# Designing a minibinder against lactate racemase

The target is lactate racemase from Eubacteriales.

Target sequence: MRHNVYFSIIPKKPADIAISTNGGYPLDQNMYQSVKGMTAAEAACKNGGIIIMVSNCGDGHGGEGFYQALKNCESPQSLMDEILKIPQDETKPDQWEYQIQSRILMHHKVIYVMCEEYRAMAEEMGFETASDVNEALKRALDETGSGAHIAVIPDGVSVMVEKNQCGESQEF

Starting binder: RRREIMREIRRRLREFERSDDPIPAVVLLVSANEFRAENAPLLTPADRAEIVRMMQDAVRRYERRARR

Modelled complex:
Amino acid sequence: MRHNVYFSIIPKKPADIAISTNGGYPLDQNMYQSVKGMTAAEAACKNGGIIIMVSNCGDGHGGEGFYQALKNCESPQSLMDEILKIPQDETKPDQWEYQIQSRILMHHKVIYVMCEEYRAMAEEMGFETASDVNEALKRALDETGSGAHIAVIPDGVSVMVEKNQCGESQEF
Amino acid sequence: RRREIMREIRRRLREFERSDDPIPAVVLLVSANEFRAENAPLLTPADRAEIVRMMQDAVRRYERRARR
Repeated sequence: MRHNVYFSIIPKKPADIAISTNGGYPLDQNMYQSVKGMTAAEAACKNGGIIIMVSNCGDGHGGEGFYQALKNCESPQSLMDEILKIPQDETKPDQWEYQIQSRILMHHKVIYVMCEEYRAMAEEMGFETASDVNEALKRALDETGSGAHIAVIPDGVSVMVEKNQCGESQEF
Repeated sequence: RRREIMREIRRRLREFERSDDPIPAVVLLVSANEFRAENAPLLTPADRAEIVRMMQDAVRRYERRARR
């Protein structure tokens, strides 16, 4: 079966698969910091779509509260349900981070492309893992089927800045 | 050096454009993007904007060449 694959650096349409990076060292130190790059992919990806997060995460999870919340919940939905019971002035350590992460996981499968040392840990937190982009992408395409739209997000942190840079600075 | 970084990115994007299979093509495109991101502190805002445009142009050329 032949796959119809489409690419978008600055996507105008929701993608079936969104691939993001966290900008390399030092921004790819841990999973806590990688959430920012993942939100750019989230914005480009259909609900039910697959996010591939390319981040080495050589320092592991990056936040004990973040790790424990994701590891110990029954599901991303159940974690979000718990979060919504917490008064706004009583937020827990790392709560904003695992709130964002659980929102993403409620609507997307996330495949981390990361160092081997922490793959088991990431899987405990509700992620799938892969050794490289080729493996992750093959798995994602098998699940989404032919005709998948693939978005590659140039830099999850700088996407909006580069759009303004391209459009305005060159004319002045 | 900025000039060497720009040359390497162009090289990787040319390899992307010549790819015959979608999966290797995406891998090459991601590798070019990772190289850009890794070297971003050594690049001016103008350089970074140019790289995004080069990537967009490369994707458009790839899509035109690839037939269903």

Every structure and outcome here is a computer prediction, not a measurement.

## Helix 2 and the edge of the target's Phe7 strand

Q: What happens when binder glutamate 17 goes to alanine and glutamate 63 to threonine?

A: Predicted affinity is higher, and this mutant becomes the parent, the design that further edits build on. Position 17, in helix 1, has no steady target contact either way. In helix 3, Thr63 loses Glu63's hydrogen bond to the target's Phe7 backbone. The binder shifts, and its Ile23 gains contact with target Asn134. Neither edit can be credited alone.

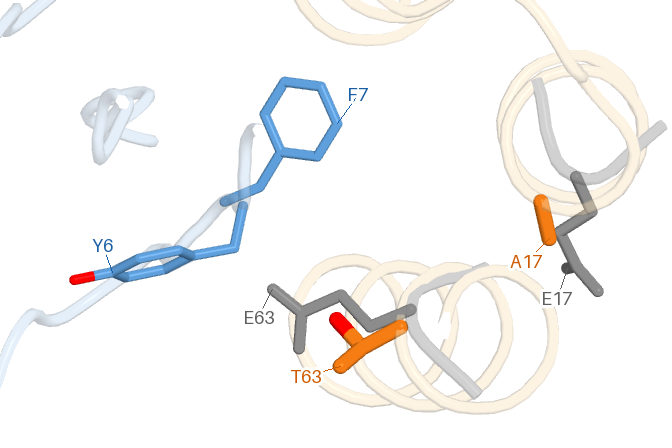
Glutamate 63 to threonine and glutamate 17 to alanine, with target Tyr6 and Phe7; old side chains are gray, new ones orange and target residues blue. In every panel, a dashed line is a polar contact in that particular model; some don't hold up in repeat predictions, and the text doesn't count them.

Q: What about asparagine 33 to aspartate with glutamate 34 to aspartate, both in helix 2?

A: The model finds binding far less likely and cannot place the mutant reliably. The parent's Asn33 hydrogen-bonds to the target's Ile153 backbone and rests on Pro154, while Glu34 grazes Thr21 and Val54. Aspartate lacks asparagine's hydrogen-bond donor, which may matter here.

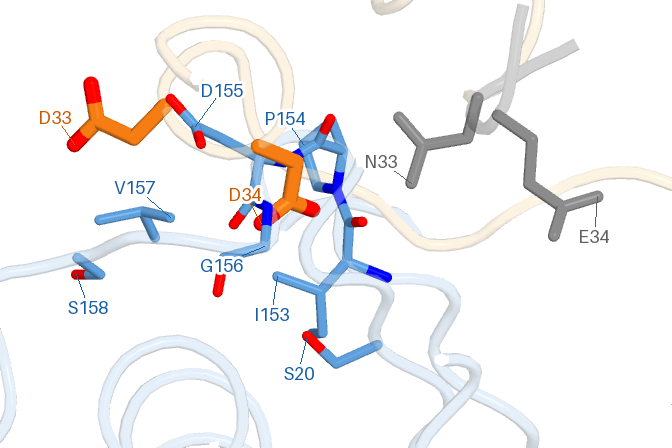
Aspartates 33 and 34, overlaid on the parent's pose near target Ile153, Pro154 and Asp155.

Q: How does threonine 63 to asparagine fare?

A: Predicted affinity is much higher, making this the new parent. Where Thr63 had no steady contact, Asn63 lies against target Tyr6 and hydrogen-bonds to the Phe7 backbone. Its short amide plausibly suits a strand edge. Binder Asn33 and Glu34 also gain contacts with target Thr21.

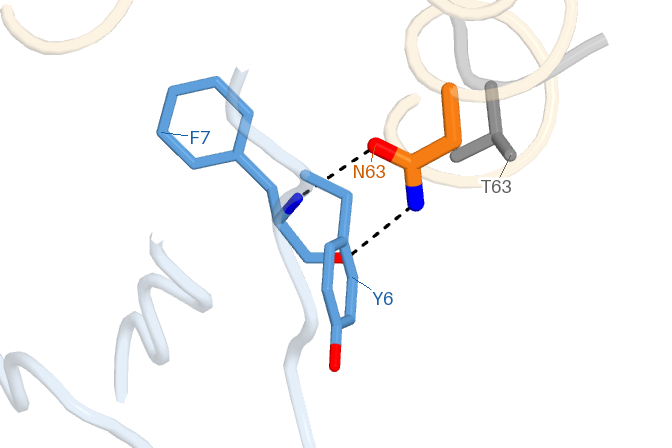
Threonine 63 to asparagine, beside target Tyr6 and Phe7.

Q: And leucine 29 to phenylalanine, in helix 2, with alanine 66 to proline, in helix 3?

A: This mutant is far less likely to bind, by the model. Phe29 meets target Ile9 and Val152 as Leu29 does, while Pro66 loses alanine's faint contact with Arg2 and Val5. The ring may fit poorly, or proline may disturb the helix.

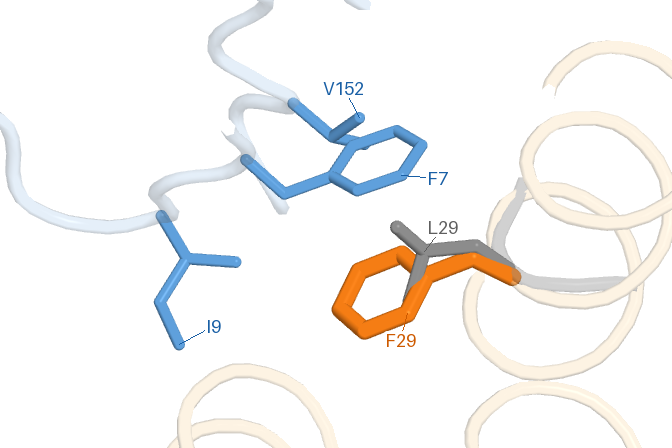
Leucine 29 to phenylalanine, with target Phe7, Ile9 and Val152.

Q: What does glutamate 38 to glutamine do in helix 2?

A: Predicted affinity is about the same, and the parent stays. Glu38 has no steady contact and Gln38 only brushes target Tyr25, so this charge seems unimportant.

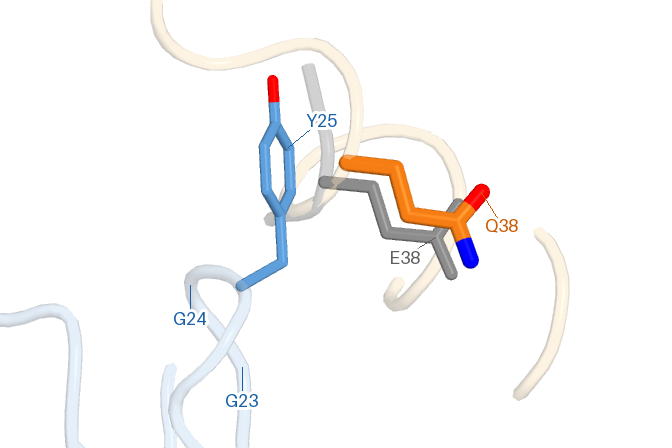
Glutamate 38 to glutamine, near target Gly23, Gly24 and Tyr25.

## The surface around target Ile9 and Val152

Q: What follows from valine 59 to phenylalanine and alanine 66 to phenylalanine, both in helix 3?

A: Predicted affinity falls sharply. Phe59 adds target Ser8 and Val152 to valine's partners, Phe7 and Ile9, and Phe66 leans on Arg2. The binder shifts, gaining a salt bridge from its Arg36 to target Asp155 but losing Glu34's contact with Thr21. Extra contacts need not mean a better fit.

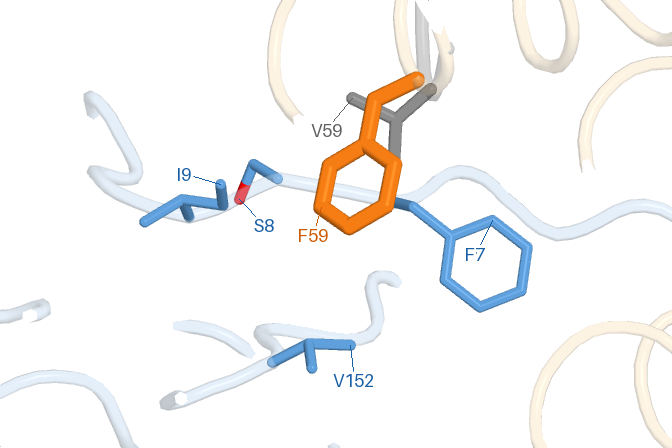
Valine 59 to phenylalanine, with target Phe7, Ser8, Ile9 and Val152.

Q: How about leucine 29 to tyrosine with valine 30 to glutamate?

A: Binding becomes far less likely in the model, which finds no dependable pose. The parent's Leu29 covers target Ile9 and Val152, and Val30 lightly touches Ile19, Thr21, Val133 and Val152. This mostly hydrophobic surface probably offers little to a hydroxyl or a charge.

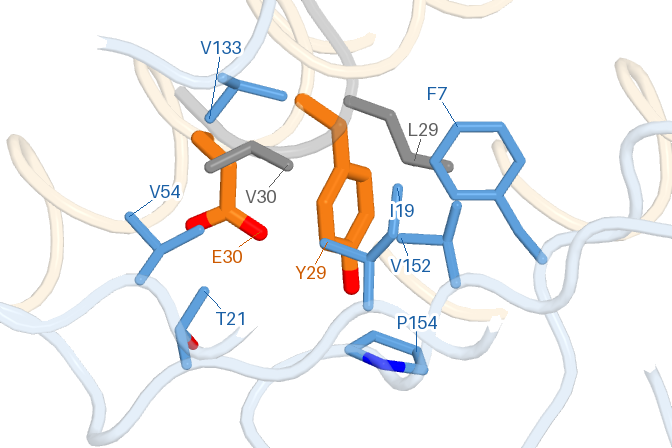
Leucine 29 to tyrosine and valine 30 to glutamate, with target Phe7, Ile19, Val133 and Val152.

Q: What comes of proline 24 to leucine, in helix 2, with valine 59 to leucine?

A: Predicted affinity is much lower, and the pose is uncertain. The parent's Pro24 only skims target Asn134, while Val59 nestles against Phe7 and Ile9. Leucine could crowd that spot, or losing proline could alter the start of helix 2.

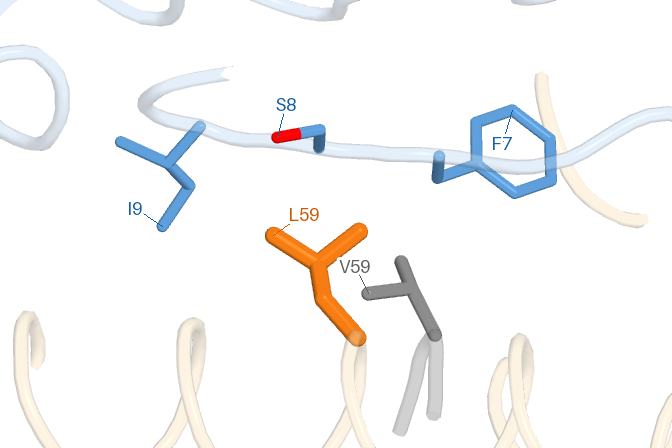
Valine 59 to leucine, beside target Phe7, Ser8 and Ile9.

Q: And leucine 29 to isoleucine with glutamate 34 to aspartate?

A: By the model, this pair is far less likely to bind, and no clear pose emerges. Isoleucine branches nearer the backbone and may not match Leu29's fit on target Ile9 and Val152. Aspartate may be too short to reach Thr21 as Glu34 does.

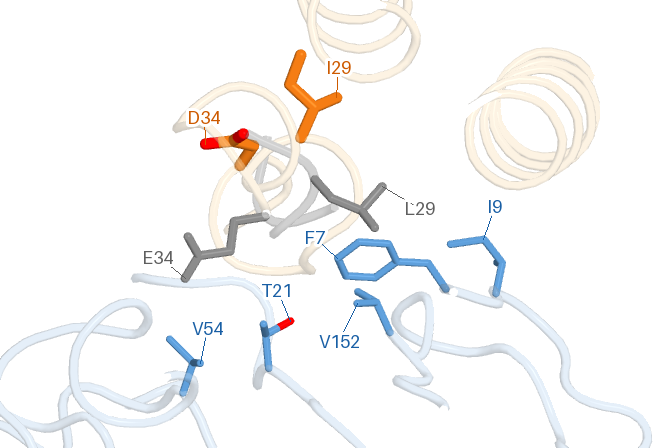
Isoleucine 29 and aspartate 34, overlaid on the parent's pose with target Ile9, Thr21, Val54 and Val152.

## Helix 3 and the target's N-terminal stretch

Q: What is the effect of methionine 55 to valine with alanine 66 to glutamine?

A: Predicted affinity drops steeply. Met55 rests on target Ile9, which the shorter Val55 hardly reaches. Gln66, like alanine, only brushes the target, now at His3, Asn4 and Val5. Lost hydrophobic packing is a plausible cause, though the edits are not separated.

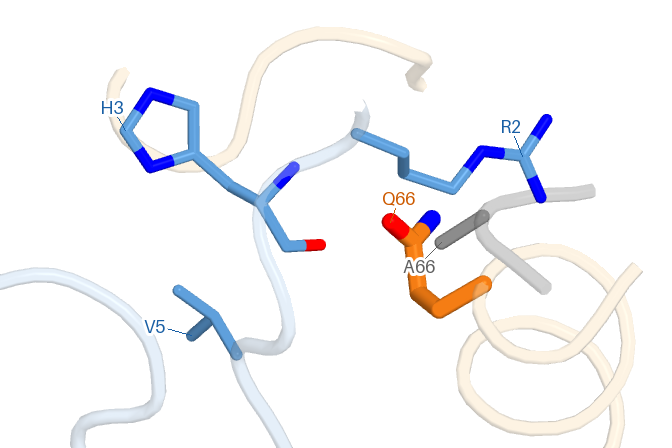
Alanine 66 to glutamine, near target Arg2, His3 and Val5.

Q: What if tyrosine 62 goes to glutamate and asparagine 63 to tyrosine?

A: The model rates binding far less likely. Glu62 still touches target Phe7 and adds a hydrogen bond to His3, but has no aromatic ring. Tyr63 keeps the Tyr6 contact and loses the bond to Phe7's backbone. Gains elsewhere, including the binder's Arg36 pairing with Asp155, do not compensate.

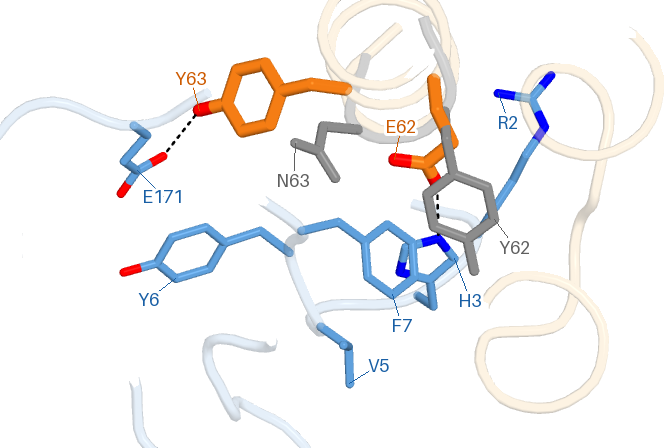
Tyrosine 62 to glutamate and asparagine 63 to tyrosine, with target His3, Tyr6 and Phe7.

Q: How does asparagine 63 to methionine fare?

A: Predicted affinity is far lower. Met63 still lies on target Tyr6 but loses the Phe7 backbone bond, and new contacts from binder Arg36 and Met55 to Pro154 do not rescue it. The bond seems valuable, though the starting Glu63 also makes one, so asparagine's size or neutrality may count too.

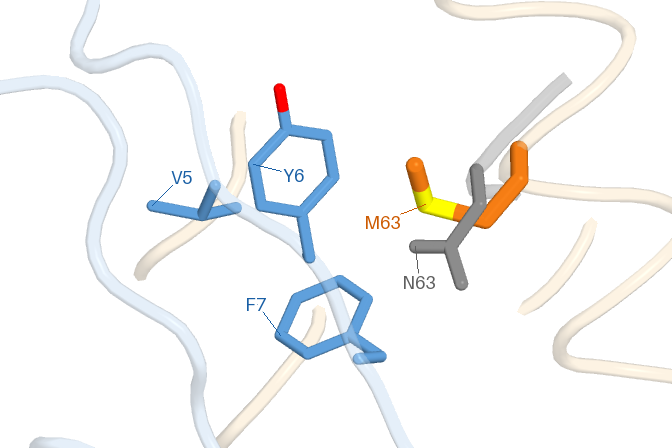
Asparagine 63 to methionine, with target Val5, Tyr6 and Phe7.

## Along the face of helix 2

Q: What does alanine 37 to valine do?

A: It makes binding much less likely, by the model, and leaves the pose unresolved. Ala37 sits against target Gly23, where the close approach to the loop probably leaves no room for a branched side chain.

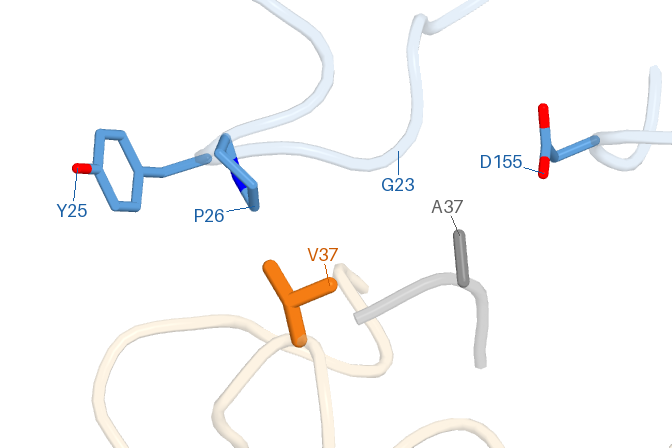
Alanine 37 to valine, overlaid on the parent's pose near target Gly23 and Tyr25.

Q: What about leucine 29 to phenylalanine by itself?

A: Predicted affinity is much lower, so this edit is harmful even without Pro66. Phe29 keeps leucine's contacts with target Ile9 and Val152, but binder Glu34 loses Thr21. The larger ring may nudge helix 2 out of its best fit.

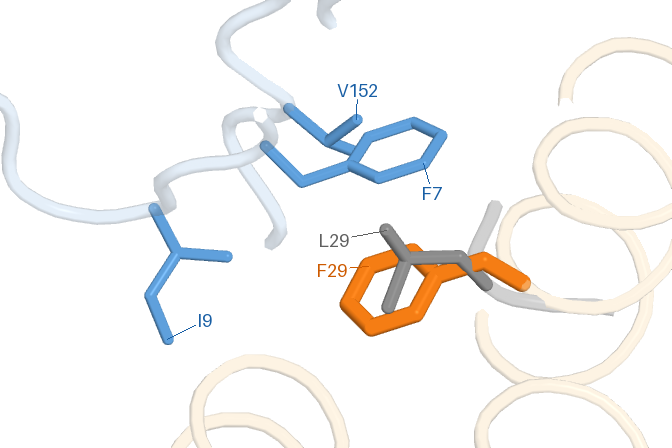
Leucine 29 to phenylalanine alone, with target Phe7, Ile9 and Val152.

Q: And proline 22 to serine with valine 59 to leucine?

A: The mutant is far less likely to bind, according to the model, which settles on no pose. The parent's Pro22 contacts target His3, Val5 and Phe7, and serine offers less nonpolar surface. Leu59 again replaces the valine on Phe7 and Ile9, but is never tested alone.

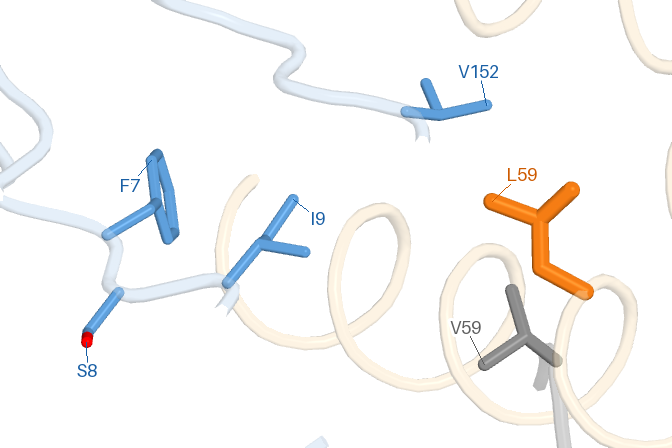
Valine 59 to leucine, with target Phe7, Ser8, Ile9 and Val152.

Q: What results from isoleucine 23 to leucine with valine 26 to glycine?

A: Predicted affinity rises, and the mutant becomes the parent. Leu23 keeps Asn134, Leu137 and Lys138 on the target's helix and adds Leu141. Val26 pressed on Phe7, Val133 and Leu137, whereas Gly26 just grazes Phe7 and Leu137. Binder Ala25 now meets Phe7, Asn33 meets Val152 and Glu34 meets Val54, although Asn33 loses its Thr21 bond. Helix 2 may settle closer, but neither edit is isolated.

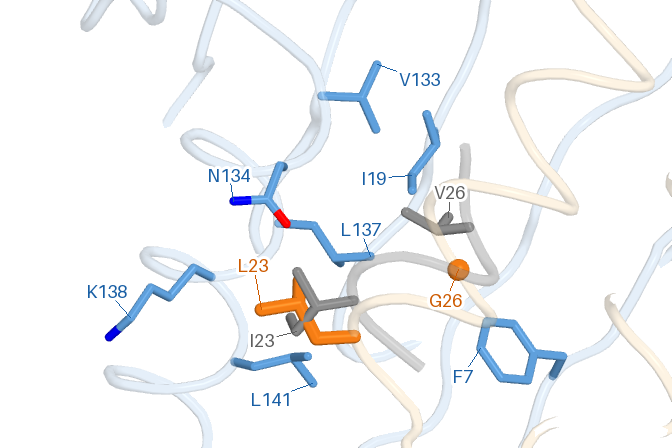
Isoleucine 23 to leucine and valine 26 to glycine, with target Phe7, Asn134, Leu137, Lys138 and Leu141.

Q: What happens with asparagine 33 to alanine?

A: Predicted affinity falls a long way, with no trustworthy pose. Asn33 touches target Val152 and hydrogen-bonds to the Ile153 backbone. Alanine cannot make that bond, which suggests the amide helps anchor helix 2.

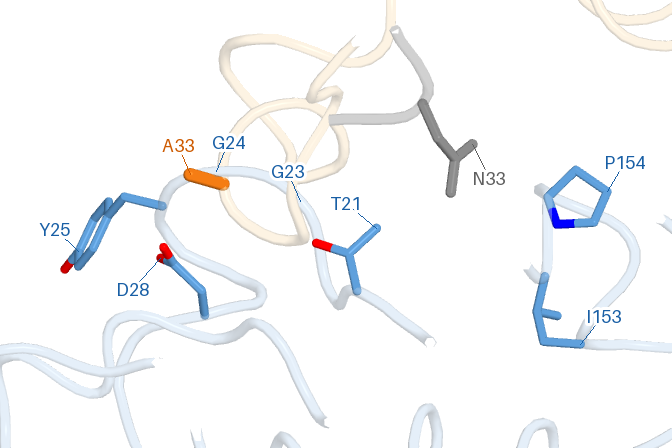
Asparagine 33 to alanine, overlaid on the parent's pose near target Thr21, Ile153 and Pro154.

## What the target wants

The best design carries Ala17, Leu23, Gly26 and Asn63. Its modelled interface is confident, and its predicted affinity is far higher than at the start.

Best binder: RRREIMREIRRRLREFARSDDPLPAGVLLVSANEFRAENAPLLTPADRAEIVRMMQDAVRRYNRRARR

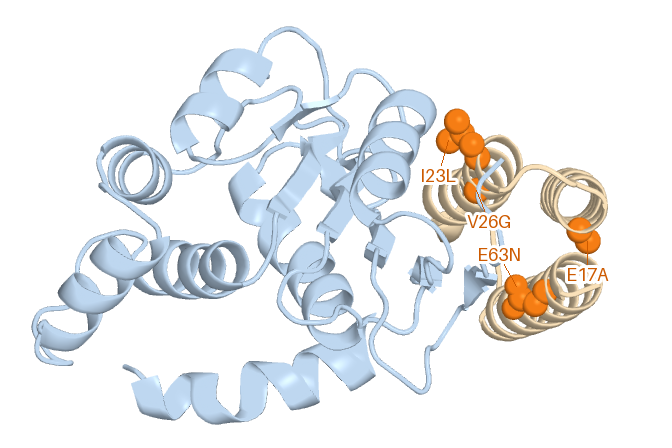
The whole complex, with the target pale blue, the binder pale orange and side chains that differ from the start as orange spheres.

The predictions favor a closely fitted hydrophobic core. Binder Leu29, Met55 and Val59 cover target Ile9, and Val30 meets Ile19, Val133 and Val152. Binder Phe16, Ala25 and Tyr62 join Leu29 and Val59 around target Phe7. Leu23 against the target's helix is favored in combination with Gly26.

They also favor asparagines at binder positions 33 and 63, bonding to the target's backbone at Ile153 and Phe7, and a small alanine at 37. Position 38 accepts glutamate or glutamine.

The single edits argue against phenylalanine at 29, alanine at 33, valine at 37, and threonine or methionine at 63. Paired edits warn less firmly against extra bulk at 59, charge at 30, 33 or 62, shorter side chains at 34 or 55, and replacing the prolines at 22 and 24.